# Designing a minibinder for an archaeal ACT domain protein

The starting design is a helical minibinder of 66 residues, with its first two helices resting against the target, an ACT domain regulator of amino acid metabolism from Euryarchaeota. All structures and binding effects here are computed by a structure prediction model, not measured.

Target sequence: MWADISREFADSPSQARVMRFLLENGFGINDEARIVCNGIEIPATHIGRAIETDRRVVDATARRILKNPGLREIFTRMRAAPDLSRVAEALGLSVITLLPKDAQEKGIVGAAVKVLVDHDLSIRQIFVTDPYLAEEPKLVMIVDEEKVPASVYEDLRALPQVKQLII

Starting binder: GLSRAELEAMADRAMDLFADIAARNGDSPELDEYFDLLMQFKDSDDDEAFEAFLDDFEEFLEARLQ

Predicted complex (target, then binder):
């Protein structure tokens, strides 16, 4: 999927950089070829400055995405979600990050959630941090507990799918 | 003559040169005019005129790379 998407702009690194930036930030494109974040327009000049390209290249990329039916479907439906991990402490929450032994192995999310449920912890947010590259994907869990019991960490470390736990 | 796919690839490479020149030299009426024409030709079905334009555009851009 991502490799196929990247090939769309194989002859224009500048346009590829725009498309990648939109995907990384959850930015979409409306039917008027304007870049949006959850319905709010993001000016092409601001995007151009952020990734060091010309605003006209940003606009041209958005128009070309809309002309490609597959890309149109992706970008007209794209939405951003907040990542609470960097503000968790201020909100009285805890962040637990797991590095899987094998990024392609299924089951780590289910096993981790079971540990949290068995300890009666509520999950505020759970996600994988590396949506483009699977080089070092991490499972991030944000729980409704300011002080997580040591037994939770012990049970998570004991999971066979877990390479490393980061607190 | 070049195929439509070859013209689009050529236009994409020109877009990258344009991005470089715009960053180095800033806005200019000539850059604005060439970019507007690029978009018009990309939307047209006149492949012969498109190829001629792209040759001219690349020459213009290369002259400004110094």

On binder helix 1, D12, R13 and D16 meet the target's polar stretch from D11 to Q15, while M15, F18 and A22 lie against target residues between D54 and A60. Binder D27, in the following loop, joins D32 and F35 of helix 2 around target R56. Farther along, binder D43 pairs with target K67.

Each variant is built on, and compared with, the best design so far, called the reference. Substitutions are always in the binder.

## 1. D32W

Can tryptophan replace D32, which forms a salt bridge from helix 2 to target R56?

Predicted affinity falls, and D32 stays. The model cannot place this variant with confidence, but trading a complementary charge for a bulky ring probably suits the arginine poorly.

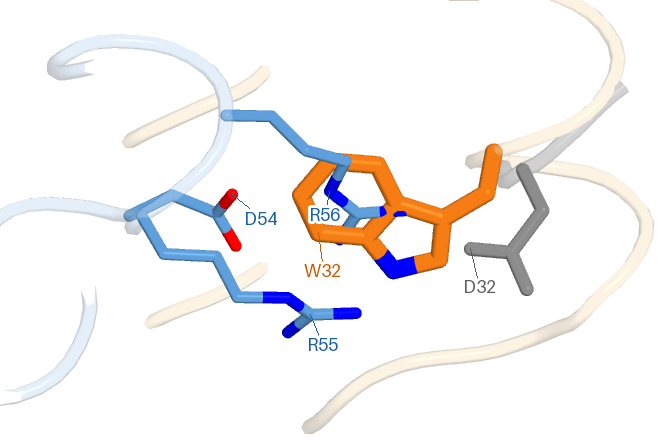
D32W laid onto the earlier design's pose, with the old side chain gray, the new one orange and target D54, R55 and R56 blue. Each close-up shows one of several predicted models, with close polar atoms joined by dashes; only those that persist from model to model count as bonds in the text.

## 2. D12N and R13Q

On helix 1, D12 touches target D11 and S12, hydrogen-bonds to target Q15 and pairs with target R64, while R13 pairs with target D11. What if both become neutral amides?

Computed binding goes up, and both substitutions enter the reference. N12 hydrogen-bonds to target D11 and Q15 and still touches target R64, and Q13 rests against target D11. Replacing an acid with a hydrogen-bond donor beside that aspartate may help, though the two effects are not separated.

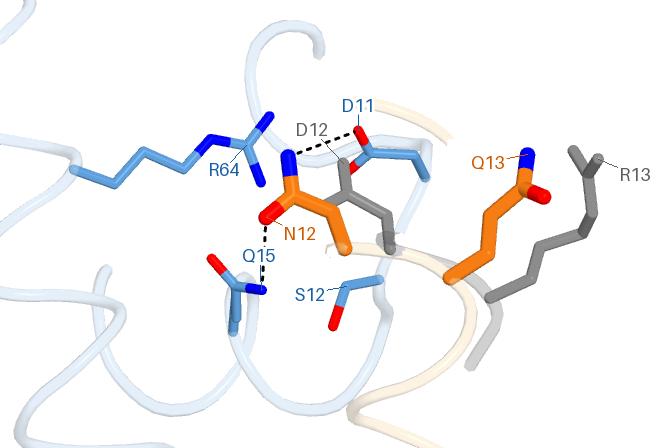
D12N and R13Q with target D11, S12, Q15 and R64.

## 3. A9S and F35Y

A9 on helix 1 grazes target D11, and F35 on helix 2 lies against target R56. What does adding a hydroxyl to each do?

The modelled interface improves, and both are kept. S9 remains peripheral, whereas Y35 hydrogen-bonds to target D59 and the backbone of target R56 and A60. The contacts suggest tyrosine as the cause, but neither substitution is tested alone.

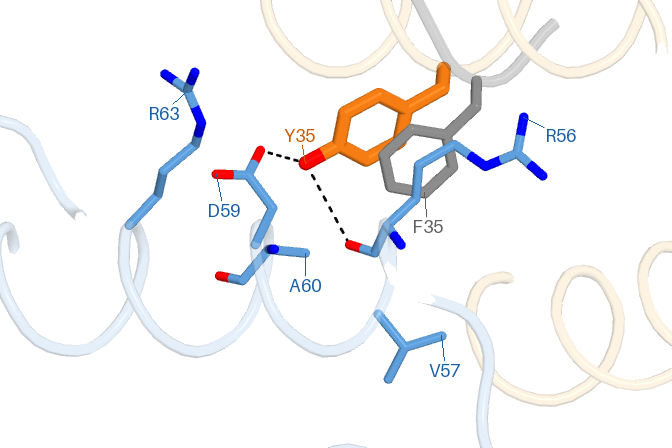
F35Y with target R56, V57, D59, A60 and R63.

## 4. D16Q and A22L

On helix 1, D16 hydrogen-bonds to target S12 and S14, and A22 touches target D54. How do glutamine at 16 and leucine at 22 fare?

By the model, the variant is far less likely to bind, and it is dropped. No reliable pose emerges. Disrupted bonds to the serines or crowding by leucine could each be responsible.

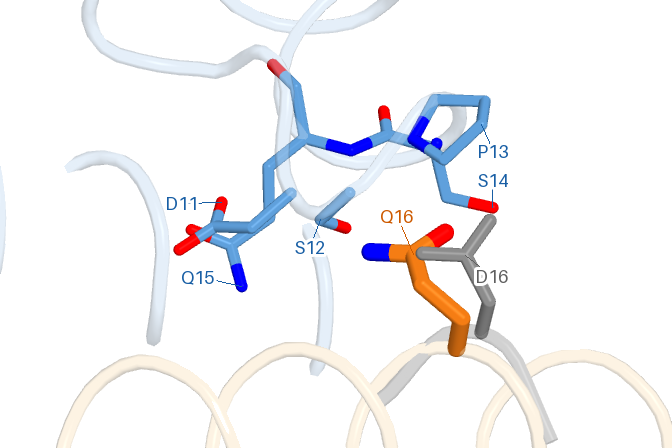
D16Q laid onto the earlier design's pose, beside target D11 through Q15.

## 5. M15L

What happens when leucine replaces M15, which reaches from helix 1 to target V57?

Predicted affinity is about the same, so M15 stays. Leucine only brushes target Q15, V57 and A60, and binder Y35 loses its hydrogen bond to target D59. Either hydrophobic side chain seems adequate here.

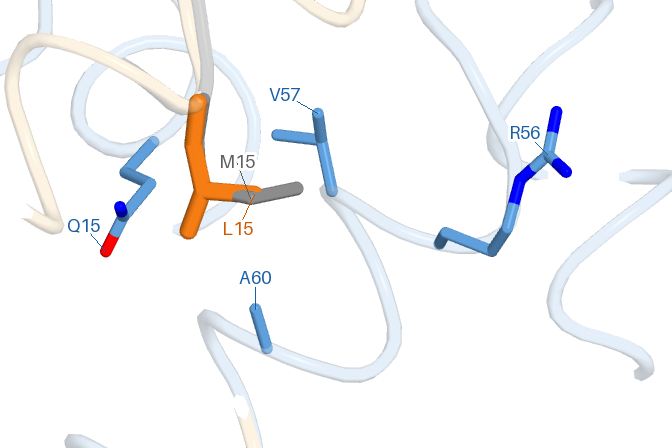
M15L with target Q15, R56, V57 and A60.

## 6. Y35I

Y35 lies against target R56 and D59 and bonds to the helix carrying them. Can isoleucine take its place?

Computed binding goes down sharply, and Y35 is retained. Isoleucine still touches target R56 but makes none of the hydrogen bonds, and binder D27 and D32 lose salt bridges to target R55. A short, branched side chain probably cannot cover this surface as a ring does.

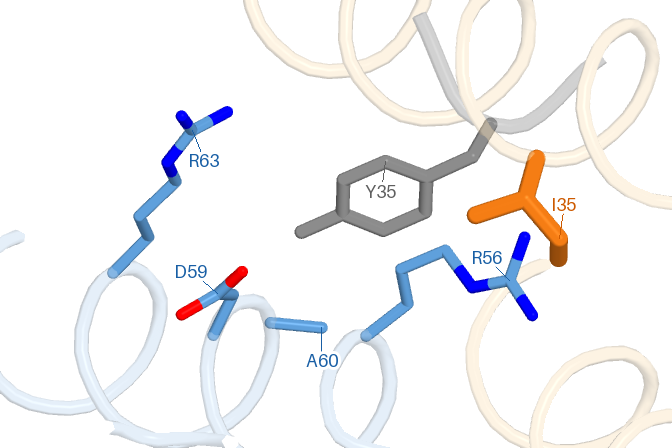
Y35I with target R56, D59, A60 and R63.

## 7. F18L

In the reference, F18 on helix 1 leans on target R56. What does the smaller leucine do there?

Predicted affinity rises, and L18 joins the reference. It contacts target D54 and R56, binder M15 and L31 now reach that arginine too, and binder Y35 settles against target A60. Removing the ring may let the neighbouring side chains fit more closely.

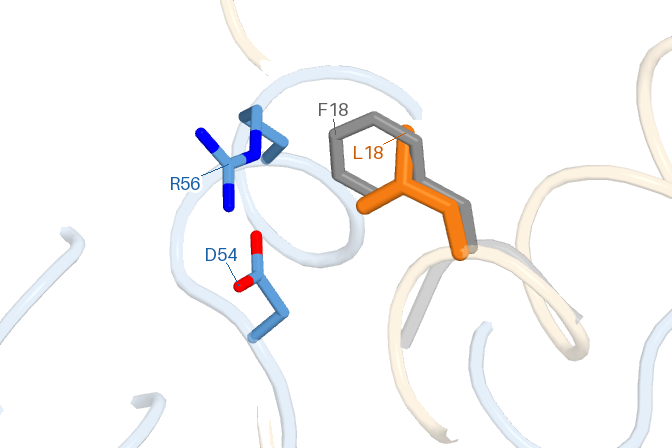
F18L with target D54 and R56.

## 8. D27E

Loop residue D27 forms salt bridges with target R55 and R56. Can glutamate, with the same charge and one more carbon, stand in?

The modelled interface deteriorates greatly, so D27 stays. E27 pairs only with target R55, and binder Y35 loses its bond to the backbone of target R56 and its packing against target A60. The position of the charge appears to matter as well as its sign.

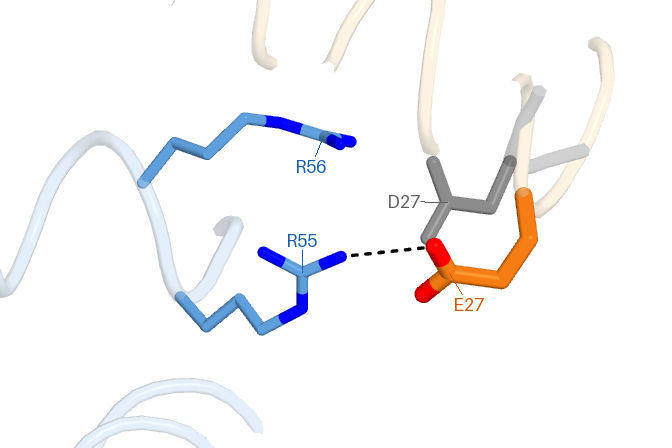
D27E with target R55 and R56.

## 9. A19L

A19 on helix 1 makes only glancing contact with target T53, D54 and V57. What if it grows to leucine?

Predicted affinity falls steeply, and alanine is kept. The model finds no convincing bound arrangement. Alanine may already occupy most of the available room, so that leucine pushes the surfaces apart.

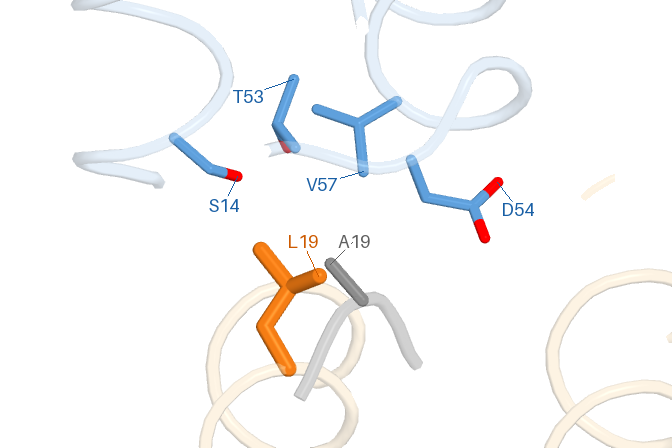
A19L with target S14, T53, D54 and V57.

## 10. L18S

L18 sits against target D54 and R56. How does a small, polar serine compare?

This variant is much less likely to bind, by the model, and its placement is uncertain. L18 stays. Since leucine also outperforms phenylalanine, the site seems to prefer a medium-sized hydrophobic group.

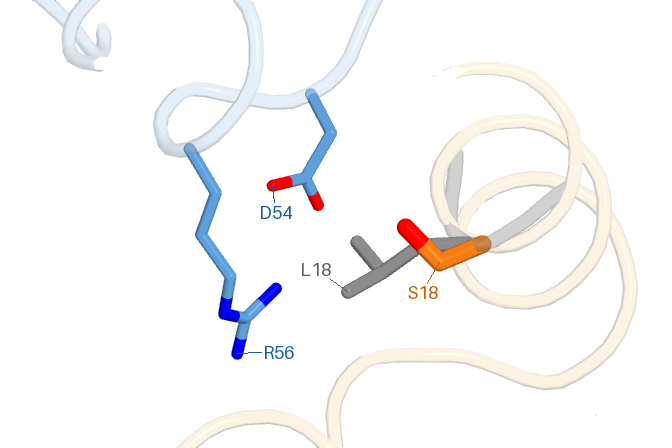
L18S with target D54 and R56.

## 11. S28D

Loop residue S28 skims target R56. What does an aspartate do this near the arginine?

Computed binding holds roughly steady, and the reference keeps S28. D28 makes no lasting contact with the target, which probably explains why the added charge matters little.

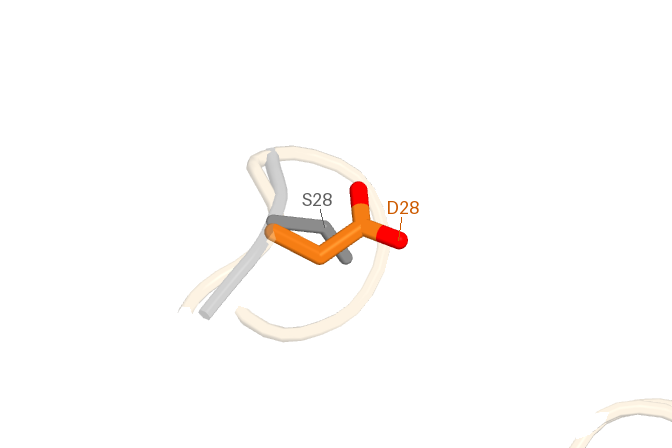
S28D, with no target residue close enough to draw.

## 12. L31A

What follows when L31, on helix 2 against target R56, is trimmed to alanine?

Computed binding goes far down, with no dependable pose, and L31 remains. Leucine may support the arginine's hydrocarbon stem, help hold the binder's helices together, or both.

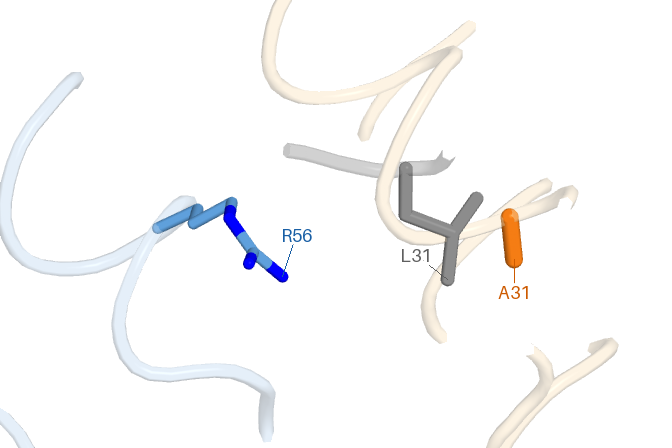
L31A with target R56.

## 13. D16A

D16 hydrogen-bonds to target S12 and S14, including the latter's backbone. Is alanine enough here?

Predicted affinity falls by a wide margin, so D16 stays. Alanine scarcely reaches target S14, and binder N12 and Q13 lose their packing against target D11. The carboxylate, a good acceptor for hydroxyl and backbone NH groups, likely anchors this region at the start of a target helix.

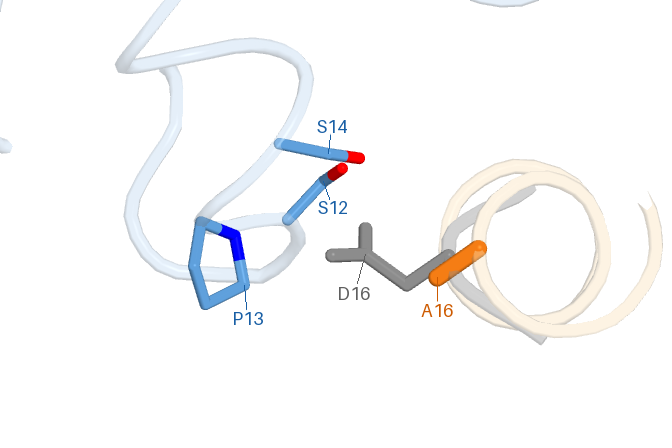
D16A with target S12, P13 and S14.

## 14. K42S

K42 on helix 2 lightly touches target K67, another positive residue. What does serine change?

The modelled interface is about as good as before, and K42 is retained. S42 hydrogen-bonds to target K67, while binder Y35 loses its contacts with target D59 and its bond to the backbone of target R56. Gain and loss may cancel.

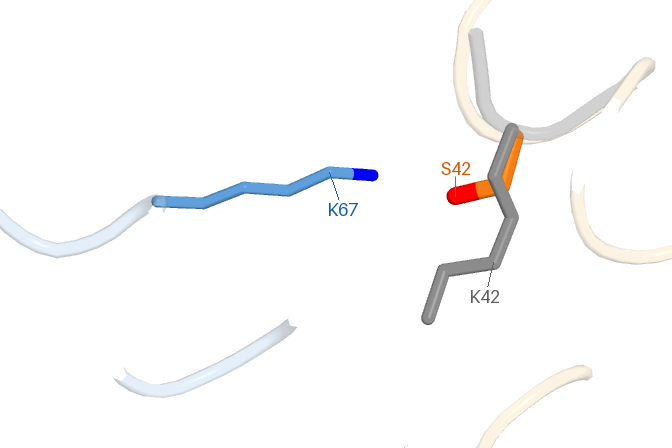
K42S with target K67.

## 15. I21V

I21 on helix 1 has no consistent contact with the target. What comes of shortening it to valine?

The variant is more likely to bind, by the model, and becomes the reference. V21 does not engage the target either, so the contacts leave this gain unexplained.

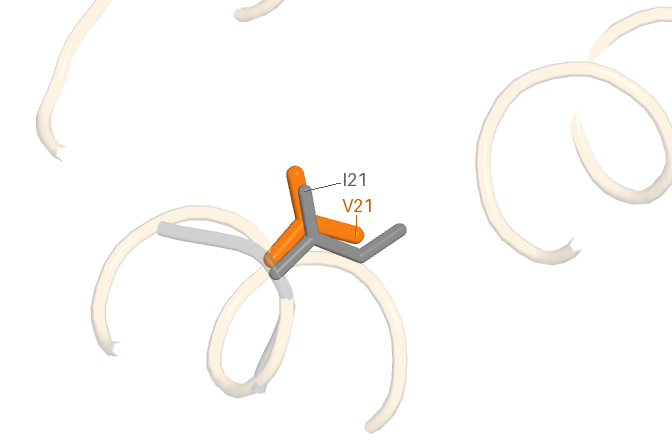
I21V, with no target residue close enough to draw.

## 16. N12L and L31M

N12 hydrogen-bonds to target D11 and Q15, and L31 rests on target R56. How do leucine at 12 and methionine at 31 perform together?

The modelled interface deteriorates severely, and neither is kept. L12 touches target D11 and S12 without hydrogen bonding, M31 only grazes target R56, and binder D16 loses its bond to target S12. Either substitution could account for the decline.

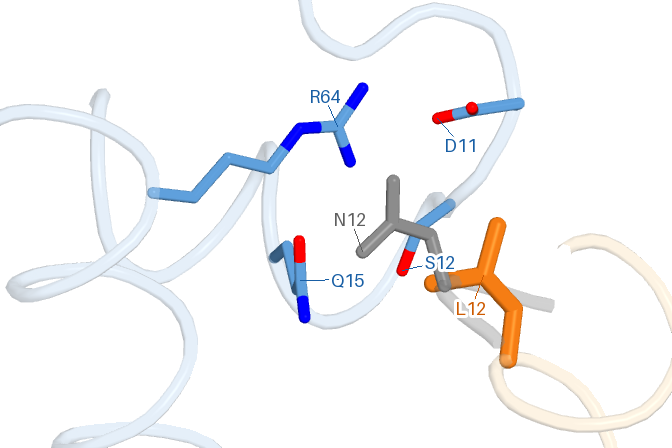
N12L with target D11, S12, Q15 and R64.

## 17. R64K

The binder's own R64, on helix 3, makes no sustained target contact. Does lysine make a difference?

Predicted affinity is essentially unchanged, and the reference stands. Lysine also stays clear of the target, consistent with a conservative swap outside the interface.

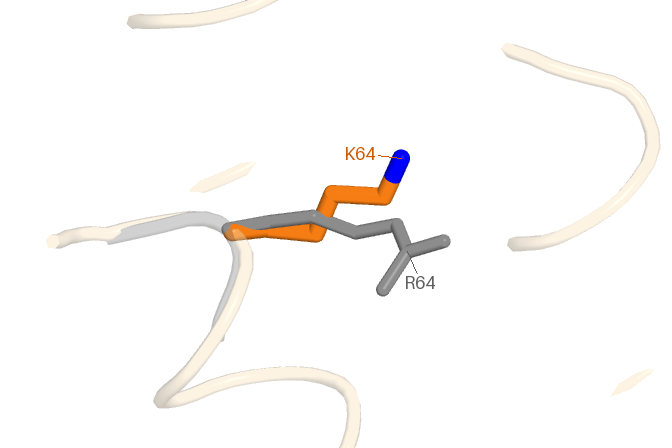
Binder R64K, with no target residue close enough to draw.

## 18. M15L and D55F

M15 now touches target R56, V57 and A60, while binder D55 on helix 3 has no regular target partner. What if they become leucine and phenylalanine, respectively?

Computed binding stays about level, and neither is adopted. L15 again brushes target Q15, V57 and A60, and F55 finds no stable contact. This fits the earlier tolerance of leucine at 15.

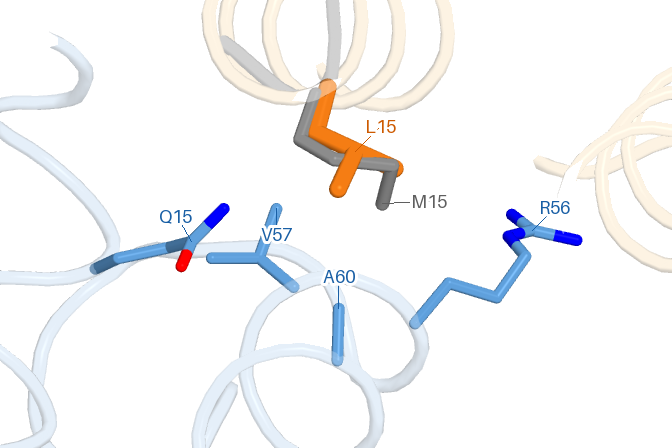
M15L with target Q15, R56, V57 and A60.

## 19. N12Q

N12 bonds to target D11 and Q15 and touches target R64. Can glutamine, a longer amide, do the same job?

Predicted affinity falls sharply, and N12 stays. Q12 keeps the packing and the bond to target Q15 but loses the bond to target D11. Aspartate and leucine lack that bond too, suggesting that the site needs a donor with asparagine's reach.

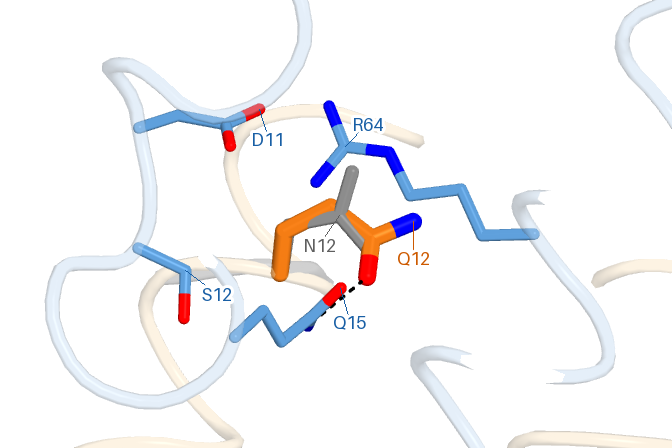
N12Q with target D11, S12, Q15 and R64.

## The resulting design

The best design is variant 15, which carries A9S, D12N, R13Q, F18L, I21V and F35Y. Its predicted binding is far better than that of the starting design, and its interface is modelled with confidence.

Final binder: GLSRAELESMANQAMDLLADVAARNGDSPELDEYYDLLMQFKDSDDDEAFEAFLDDFEEFLEARLQ

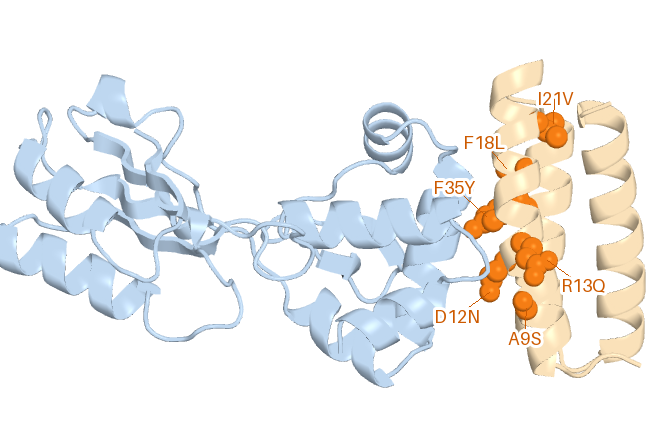
The final complex, with the target pale blue, the binder pale orange and side chains that differ from the start as orange spheres.

## What this target wants from a binder

Along target D11 to Q15, the predictions favor short, polar side chains: asparagine at binder position 12 to bond with target D11 and Q15, and aspartate at 16 to hold target S12 and S14.

Around target R56, they favor hydrophobic packing bordered by negative charge. Binder L18 and L31 lie against the arginine, while binder D27 and D32 pair with it and with target R55. Tyrosine at 35 adds a ring and hydrogen bonds, although some of those bonds can go with little predicted cost. Position 15 accepts methionine or leucine. Binder D43 still pairs with target K67, but its contribution is untested.

The predictions argue against lengthening the side chains at binder positions 12 and 27, removing the acids at 16 and 32, placing very small residues at 18 or 31, adding bulk at 19, or giving up the ring at 35.